The target is a DUF1499 domain-containing protein from the PVC group of bacteria, and the sequence used may be just one domain of it.

Target: MCAQTFNSSRGVGLHDGRLTPCPSSPNCVCSQDADAAHAIAPLAFRGTAADAMRVLKQVLAGQPRVRVISETPNYLHAEFRTPLCRFVDDVEFLVMESEHVIHVRSASRVGYSDLGTNRRRVEALRREFAAVNR

Starting 93-residue minibinder: DENRKKFIEVMKKLKEKIEKKFGAEASYKLKENDGFFMVTFKLPPELINFLDDIVEIIEKHVNIEEMMIFVEGDTIRIMFAVRKDEKFPKHFQ

Co-folded model of the target and the binder:
């Protein structure tokens, strides 16, 4: 069942040009959140937003069980699926060219705690993105 | 097969450790697929404030591949998976 109605009620998408703040559960990280439990570093880039999006898509294409759901010139939403428990994590990217970062939100659709899976995923994606950077 | 028997022994020890430490009943179900043991522990809701401690105990017994915790009504469910082909848990012996 969609847990977005409770602590993730704002769900996937942009609200006033920003990613949705994480709910109180620890199975969410977001680079636009300030509290230590949910905060995480964004993906830094140089160059244009278009170049940043191209590299991001390259990194995502190398990941298992990822599906890009929607995309605009500065926003991308992907689903990551687990092979055994059939959990879906929503990972969103918002390119802010003026800041030269891609803000990121990674959140489980259901449950309370993911044992740090969303945080580790974002950290790994940031490292891969940096490695592919020109 | 032998790995399955060993895993069941680890799960029995894990259940006992959780029950003893928190003075509460725990039960679990074990399922398998093509590469994983899949476990669901059911715990009473009183243990909500001890979830970090419980996860630590689990991590001392097995290498968790993935996990999700659900808090629903009168139960806590901890669902986790362990690879069948990895070296066995940290404290198996």

The site consists mainly of two target loops, one around T82 to F87 and the other from V110 to L115. The binder lays its third strand along them, flanked by neighbouring strands and its second helix. All structures and effects below come from a structural model, so they are plausible but untested.

## Design 1: F70L

F70L is predicted to diminish binding. In the starting binder, F70 rests against target F87, V110 and G111, and with leucine the model finds no reliable pose. A broad, flat ring probably covers this hydrophobic patch better.

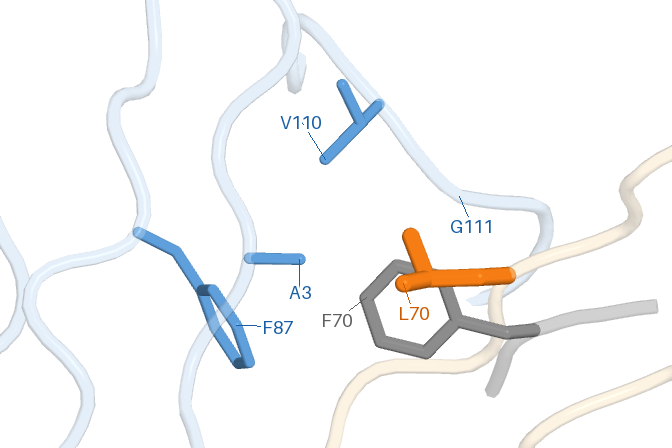
F70L near target A3, F87, V110 and G111, with the old side chain gray, the new one orange and target residues blue. Here and below, any dashes link polar atoms that lie close in one sampled model; the description keeps to bonds found in a majority of the models.

## Design 2: F70H, V71Q

The predicted effect of F70H with V71Q is negative. Both put polar groups at hydrophobic contacts, including binder V71's with target Y112, and the docking becomes uncertain. Either could be responsible.

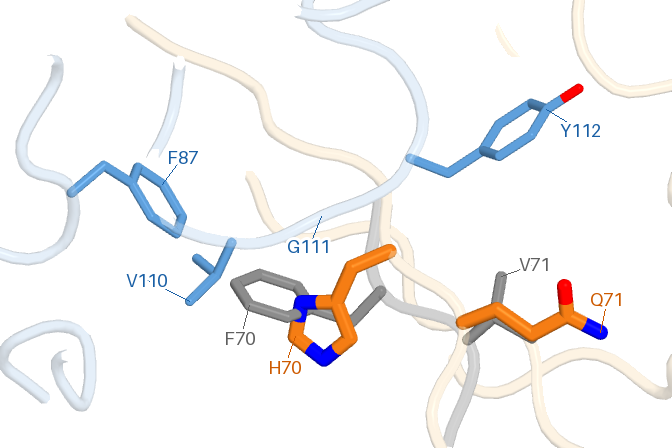
F70H and V71Q with target F87, V110, G111 and Y112.

## Design 3: K12E, E56S, M67T

K12E, E56S and M67T together are predicted to strengthen binding, making this the current lead. Helix positions 12 and 56 have no steady target contact before or after. T67 lies against target L115 as methionine did, and binder M38 gains contact with target R86. No single mutation can take the credit.

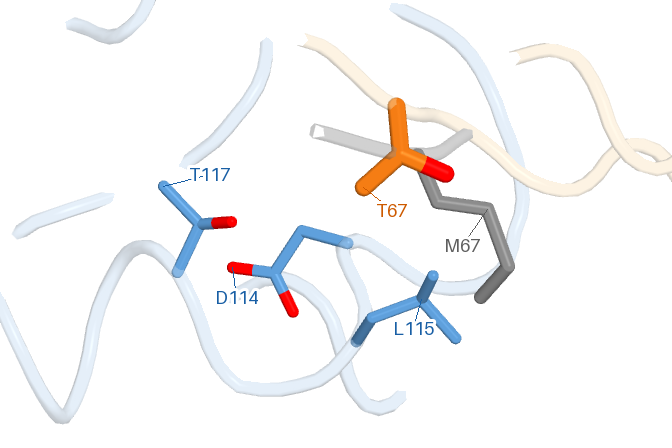
M67T with target D114, L115 and T117.

## Design 4: E65R

With E65R, the modelled interface improves, and the mutation is kept. This third-strand position goes from grazing target P83 to grazing R86. Binder E66 gains a backbone hydrogen bond with R86, while it and M38 stop packing against that residue. The benefit may be indirect, since R65 itself hardly touches the target.

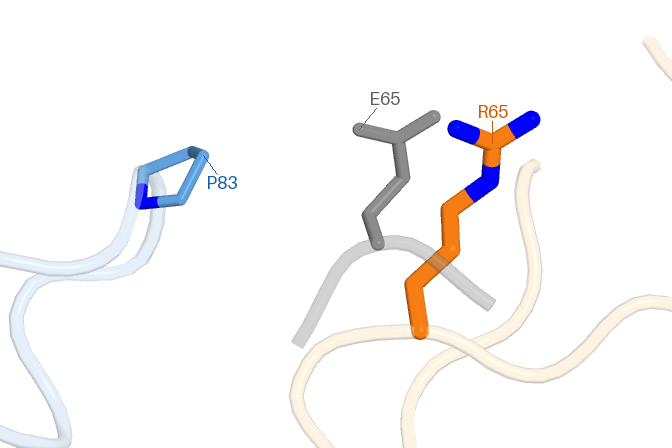
E65R beside target P83.

## Design 5: I78F

I78F leaves predicted binding about the same and is not kept. On the fourth strand, phenylalanine reaches target L115, where isoleucine had no steady contact. An extra contact does not guarantee a gain.

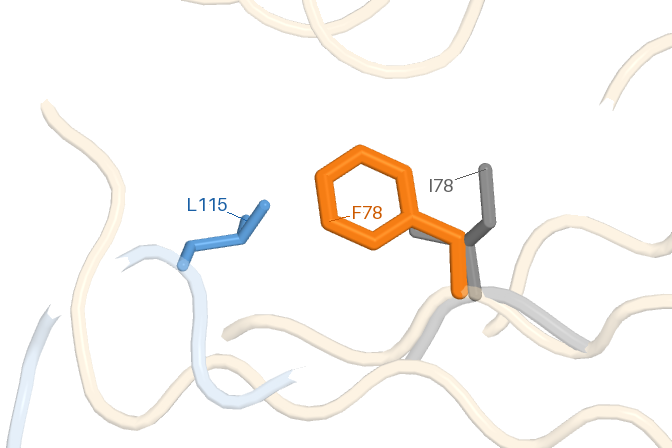
I78F beside target L115.

## Design 6: M38F, T67L

The modelled interface deteriorates sharply with M38F and T67L. On the second strand, F38 keeps methionine's contact with target L84 and adds R86, while L67 still meets target L115. The contacts do not explain the drop.

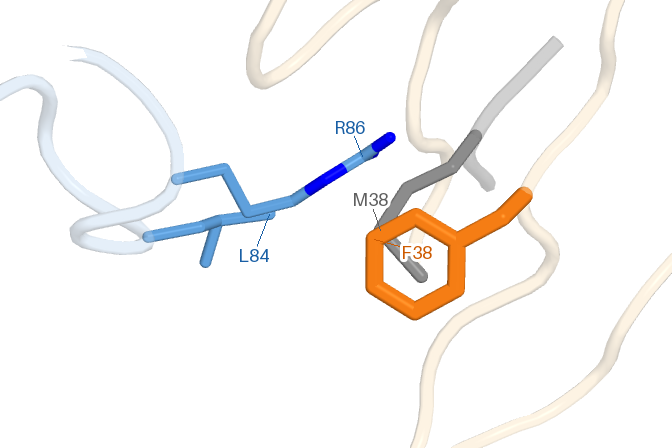
M38F with target L84 and R86.

## Design 7: T40I, M79L

T40I with M79L is predicted to weaken binding greatly. Position 40 stays clear of the target. M79 brushed target R86 and F87, whereas L79 brushes only F87, and binder E66 loses its backbone hydrogen bond with R86. These changes seem small for so large an effect.

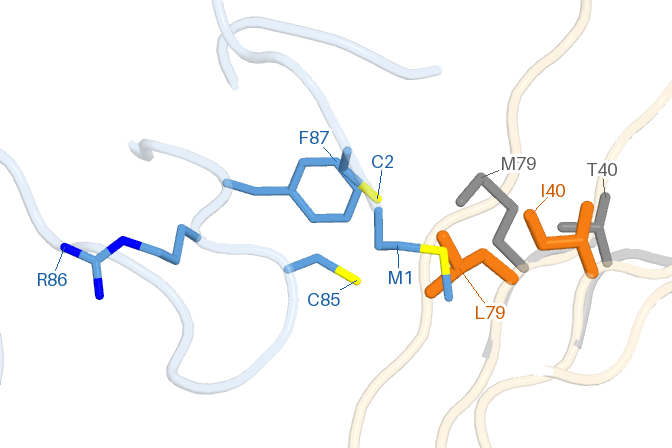
M79L and T40I with target M1, C2, C85, R86 and F87.

## Design 8: E66F, I69R

For E66F plus I69R, the predicted effect is strongly negative. In the current lead, E66 hydrogen-bonds to target T82 and the L84 backbone and forms a salt bridge with R86. Binder I69 pairs backbone to backbone with target Y112 and S113. Phenylalanine cannot replace the carboxylate's bonds, and with both positions altered, no dependable pose emerges.

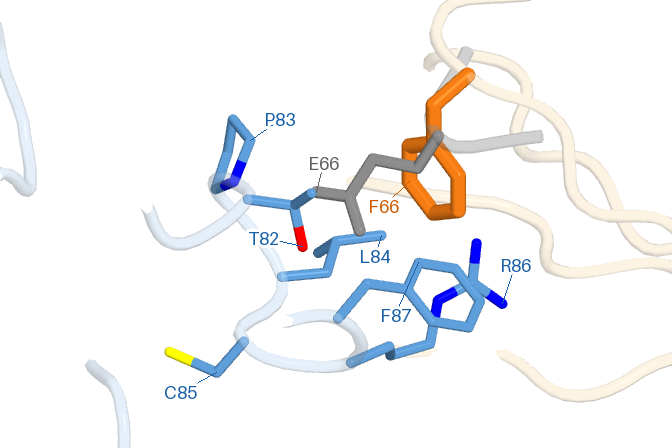
E66F laid onto the earlier design's pose, with target T82 through F87.

## Design 9: M38I, M68H

M38I and M68H are predicted to diminish binding severely, leaving the binder's placement unresolved. M38 lay against target L84, and M68 against target F87, G111 and D114. Flexible methionines may fit these surfaces better than a branched chain or polar ring, though the two effects cannot be separated.

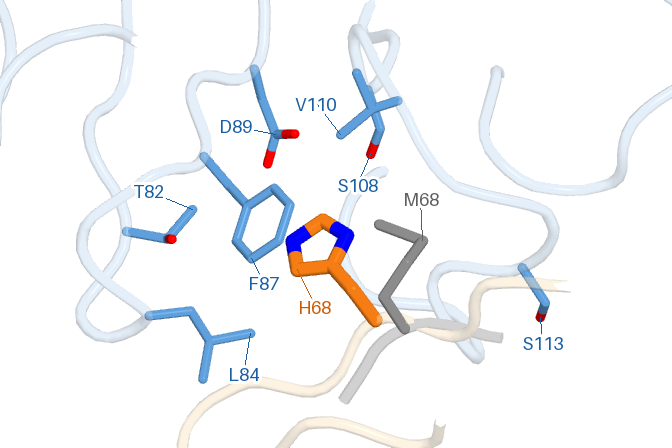
M68H with target T82, L84, F87, D89, S108, V110 and S113.

## Design 10: N33R, V71I, F80Q

With N33R, V71I and F80Q, the modelled interface deteriorates. I71 still meets target Y112, but strand positions 33 and 80 lose their light touches on target L84 and R86. Binder E66 loses its salt bridge and backbone hydrogen bond with R86, which may outweigh new contacts with target L84 and C85.

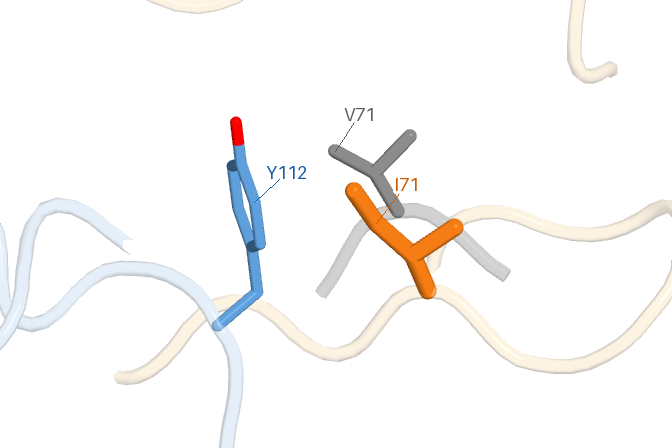
V71I beside target Y112.

## Design 11: A81Q

A81Q is predicted to weaken binding substantially. The fourth-strand alanine just touches target L84 and R86, and with glutamine the model cannot settle on a pose. There is probably little room here for a longer, polar side chain.

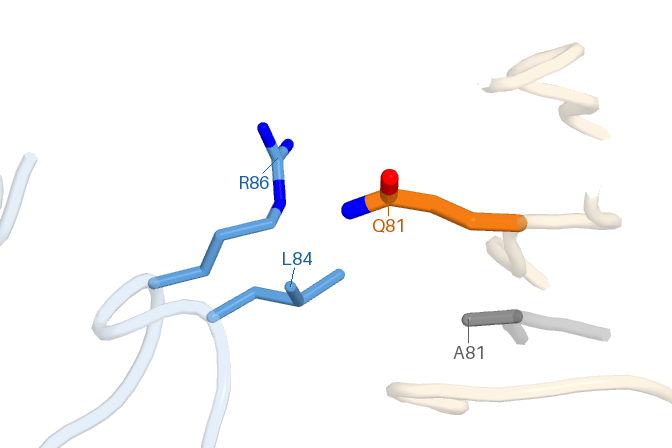
A81Q with target L84 and R86.

## Design 12: N33R, R65N

The predicted effect of N33R with R65N is negative. Position 33, which grazed target L84, now puts a positive charge near target R86, and N65 has no steady contact. Binder E66 again loses its salt bridge and backbone hydrogen bond with R86. Repulsion may contribute, but so may losing R65.

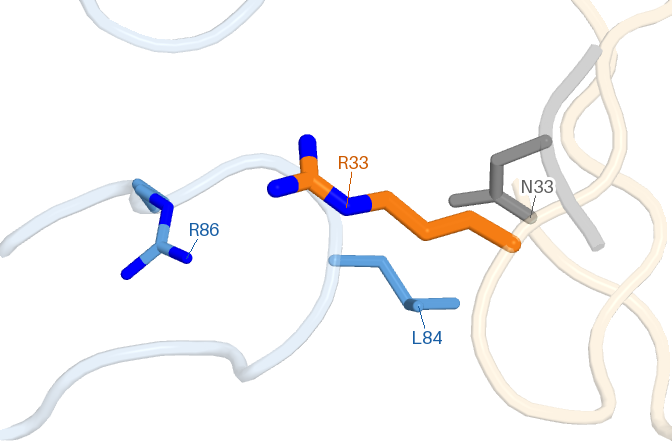
N33R with target L84 and R86.

## Design 13: E66M

E66M is predicted to diminish binding drastically, and no convincing pose remains. Methionine is similar in length to glutamate but cannot reproduce its side-chain bonds to target T82, L84 and R86. This suggests that the carboxylate matters, beyond simply filling space.

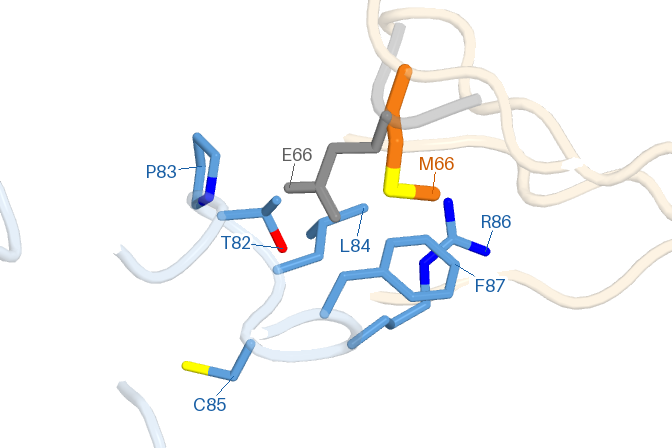
E66M laid onto the earlier design's pose, with target T82 through F87.

## Design 14: I69T

I69T makes the modelled interface deteriorate badly, with the docking left in doubt. Isoleucine rested on target S113 while its backbone paired with Y112 and S113. Threonine could make the same backbone bonds, so perhaps its hydroxyl is poorly accommodated.

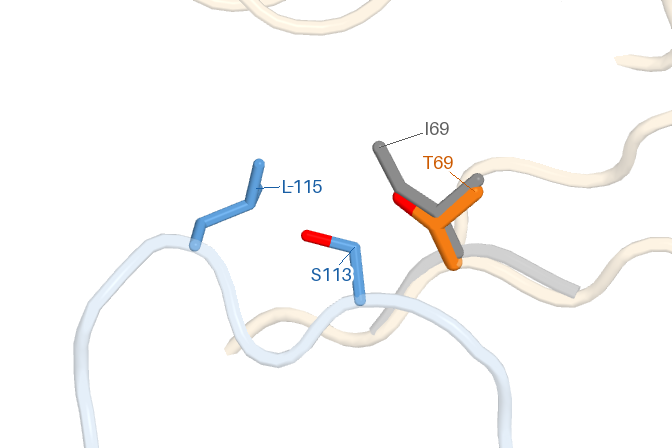
I69T with target S113 and L115.

## Design 15: E66P, M68F

E66P with M68F has a strongly negative predicted effect and yields no trustworthy pose. Proline removes the carboxylate facing target T82 and tends to disrupt strands, while phenylalanine brings a rigid ring to the contact with target F87. Losing E66 could suffice, so this says little about F68.

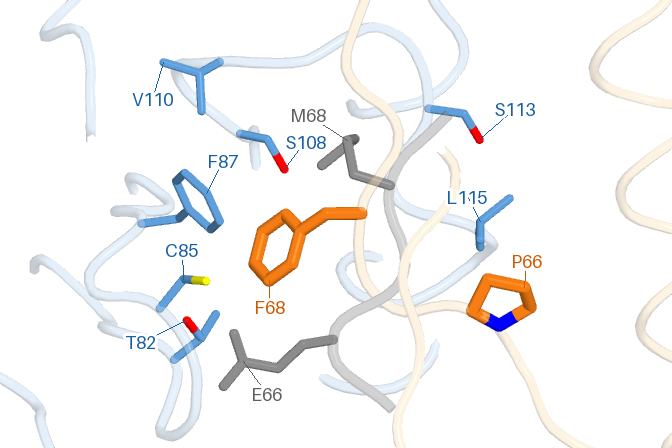
M68F and E66P with target T82, C85, F87, S108, V110, S113 and L115.

## Design 16: I69A, I78F

I69A with I78F is predicted to boost binding, and the pair enters the current lead. A69 gives up side-chain packing on target S113 but keeps the backbone pairing. F78 and binder L51 reach target L115, binder I48 meets target Y112, and binder E66 trades its backbone hydrogen bond with target R86 for packing.

Since I78F alone was neutral, the gain points to I69A or the combination. A small nonpolar side chain may let the backbones pair more comfortably.

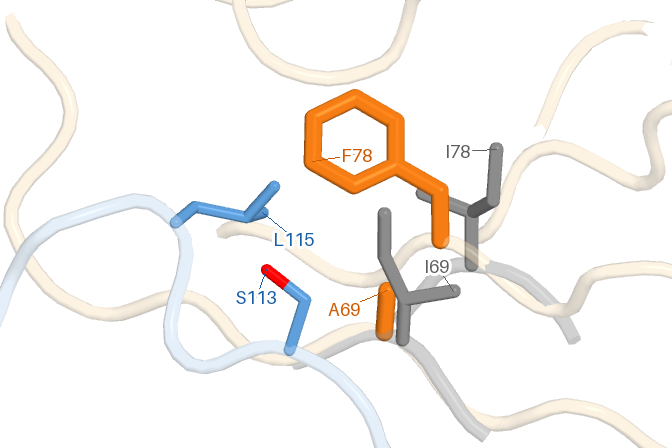
I69A and I78F with target S113 and L115.

## Design 17: F36R, R65T

F36R and R65T are predicted to weaken binding markedly, and the binder has no clear placement. Second-strand F36 covered target L84, while R65 only grazed target P83. Replacing a hydrophobic contact with a charge is the likelier cause, though it is not isolated.

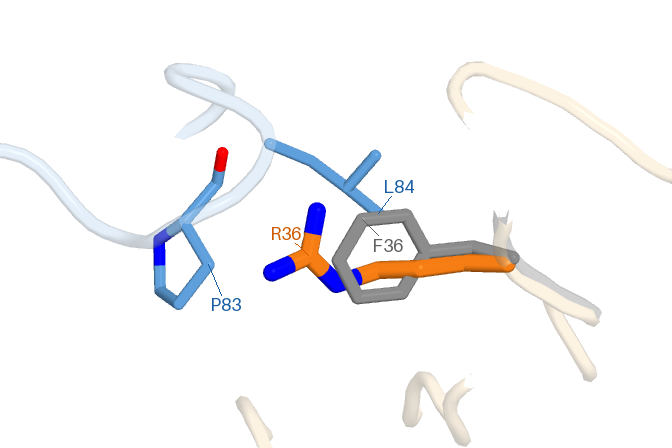
F36R laid onto the earlier design's pose, with target P83 and L84.

## Design 18: V55Y

The predicted effect of V55Y is positive, and it is carried forward. From the second helix, tyrosine keeps valine's contact with target L115 and extends to target R120, packing against it and forming a hydrogen bond. Binder L51 shifts from L115 to target Y112, and binder A81 settles against target L84. A ring tipped with a hydroxyl seems well suited to a leucine beside an arginine.

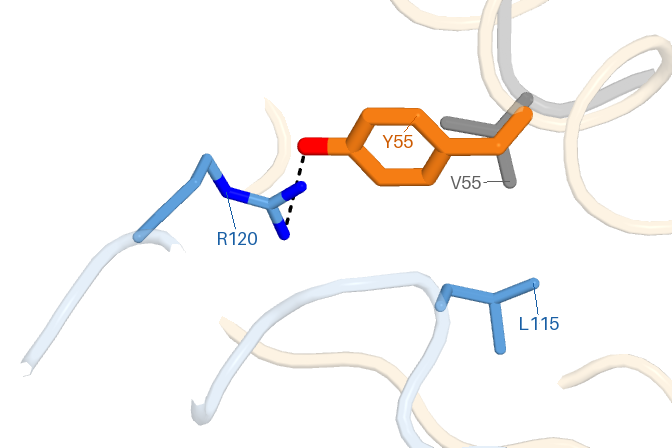
V55Y with target L115 and R120.

## Design 19: K13I, M79L

With K13I and M79L, the modelled interface improves, and both are kept. First-helix position 13 has no steady target contact either way, and position 79 switches from brushing target R86 to brushing F87. The contacts offer no clear explanation. M79L also appeared in design 7, so that setback may reflect T40I or the different background.

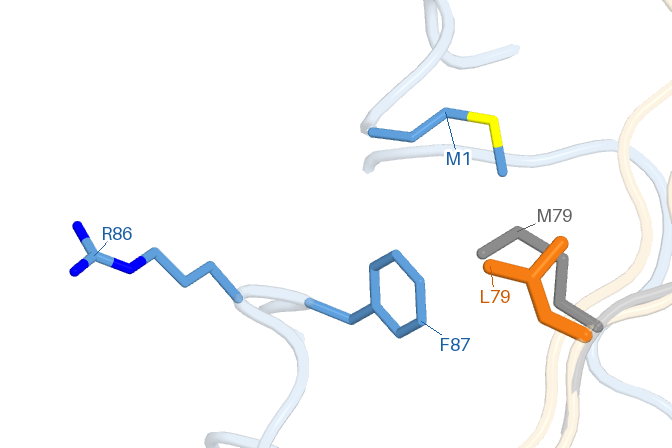
M79L with target M1, R86 and F87.

## What the target wants

Design 19 is the best overall, with a confidently modelled interface and much better predicted binding than the start. It carries K12E, K13I, V55Y, E56S, E65R, M67T, I69A, I78F and M79L.

Final sequence: DENRKKFIEVMEILKEKIEKKFGAEASYKLKENDGFFMVTFKLPPELINFLDDIYSIIEKHVNIRETMAFVEGDTIRFLFAVRKDEKFPKHFQ

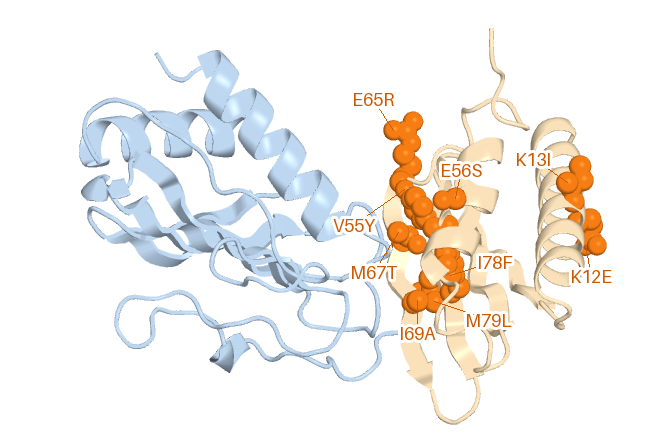
The final complex, with the target pale blue, the binder pale orange and side chains that differ from the start as orange spheres.

The predictions favor a binder whose third strand carries the interface. That means glutamate at 66 to hydrogen-bond with target T82 and L84, a small nonpolar residue at 69 where the backbone pairs with target Y112 and S113, and phenylalanine at 70 over target F87, V110 and G111. Methionine at 68 and arginine at 65 also appear worth keeping.

Around that strand, they favor hydrophobic cover: binder F36, M38 and a small A81 on target L84, binder I48, L51 and V71 on target Y112, and binder T67 and F78 on target L115. Tyrosine at 55 extends the interface to target R120.

The model argues against removing the carboxylate at 66, replacing the ring at 70, or using threonine at 69 or glutamine at 81. With less certainty, since these came in combinations, it also disfavors arginine at 33 and polar or charged residues at 36, 68 and 71.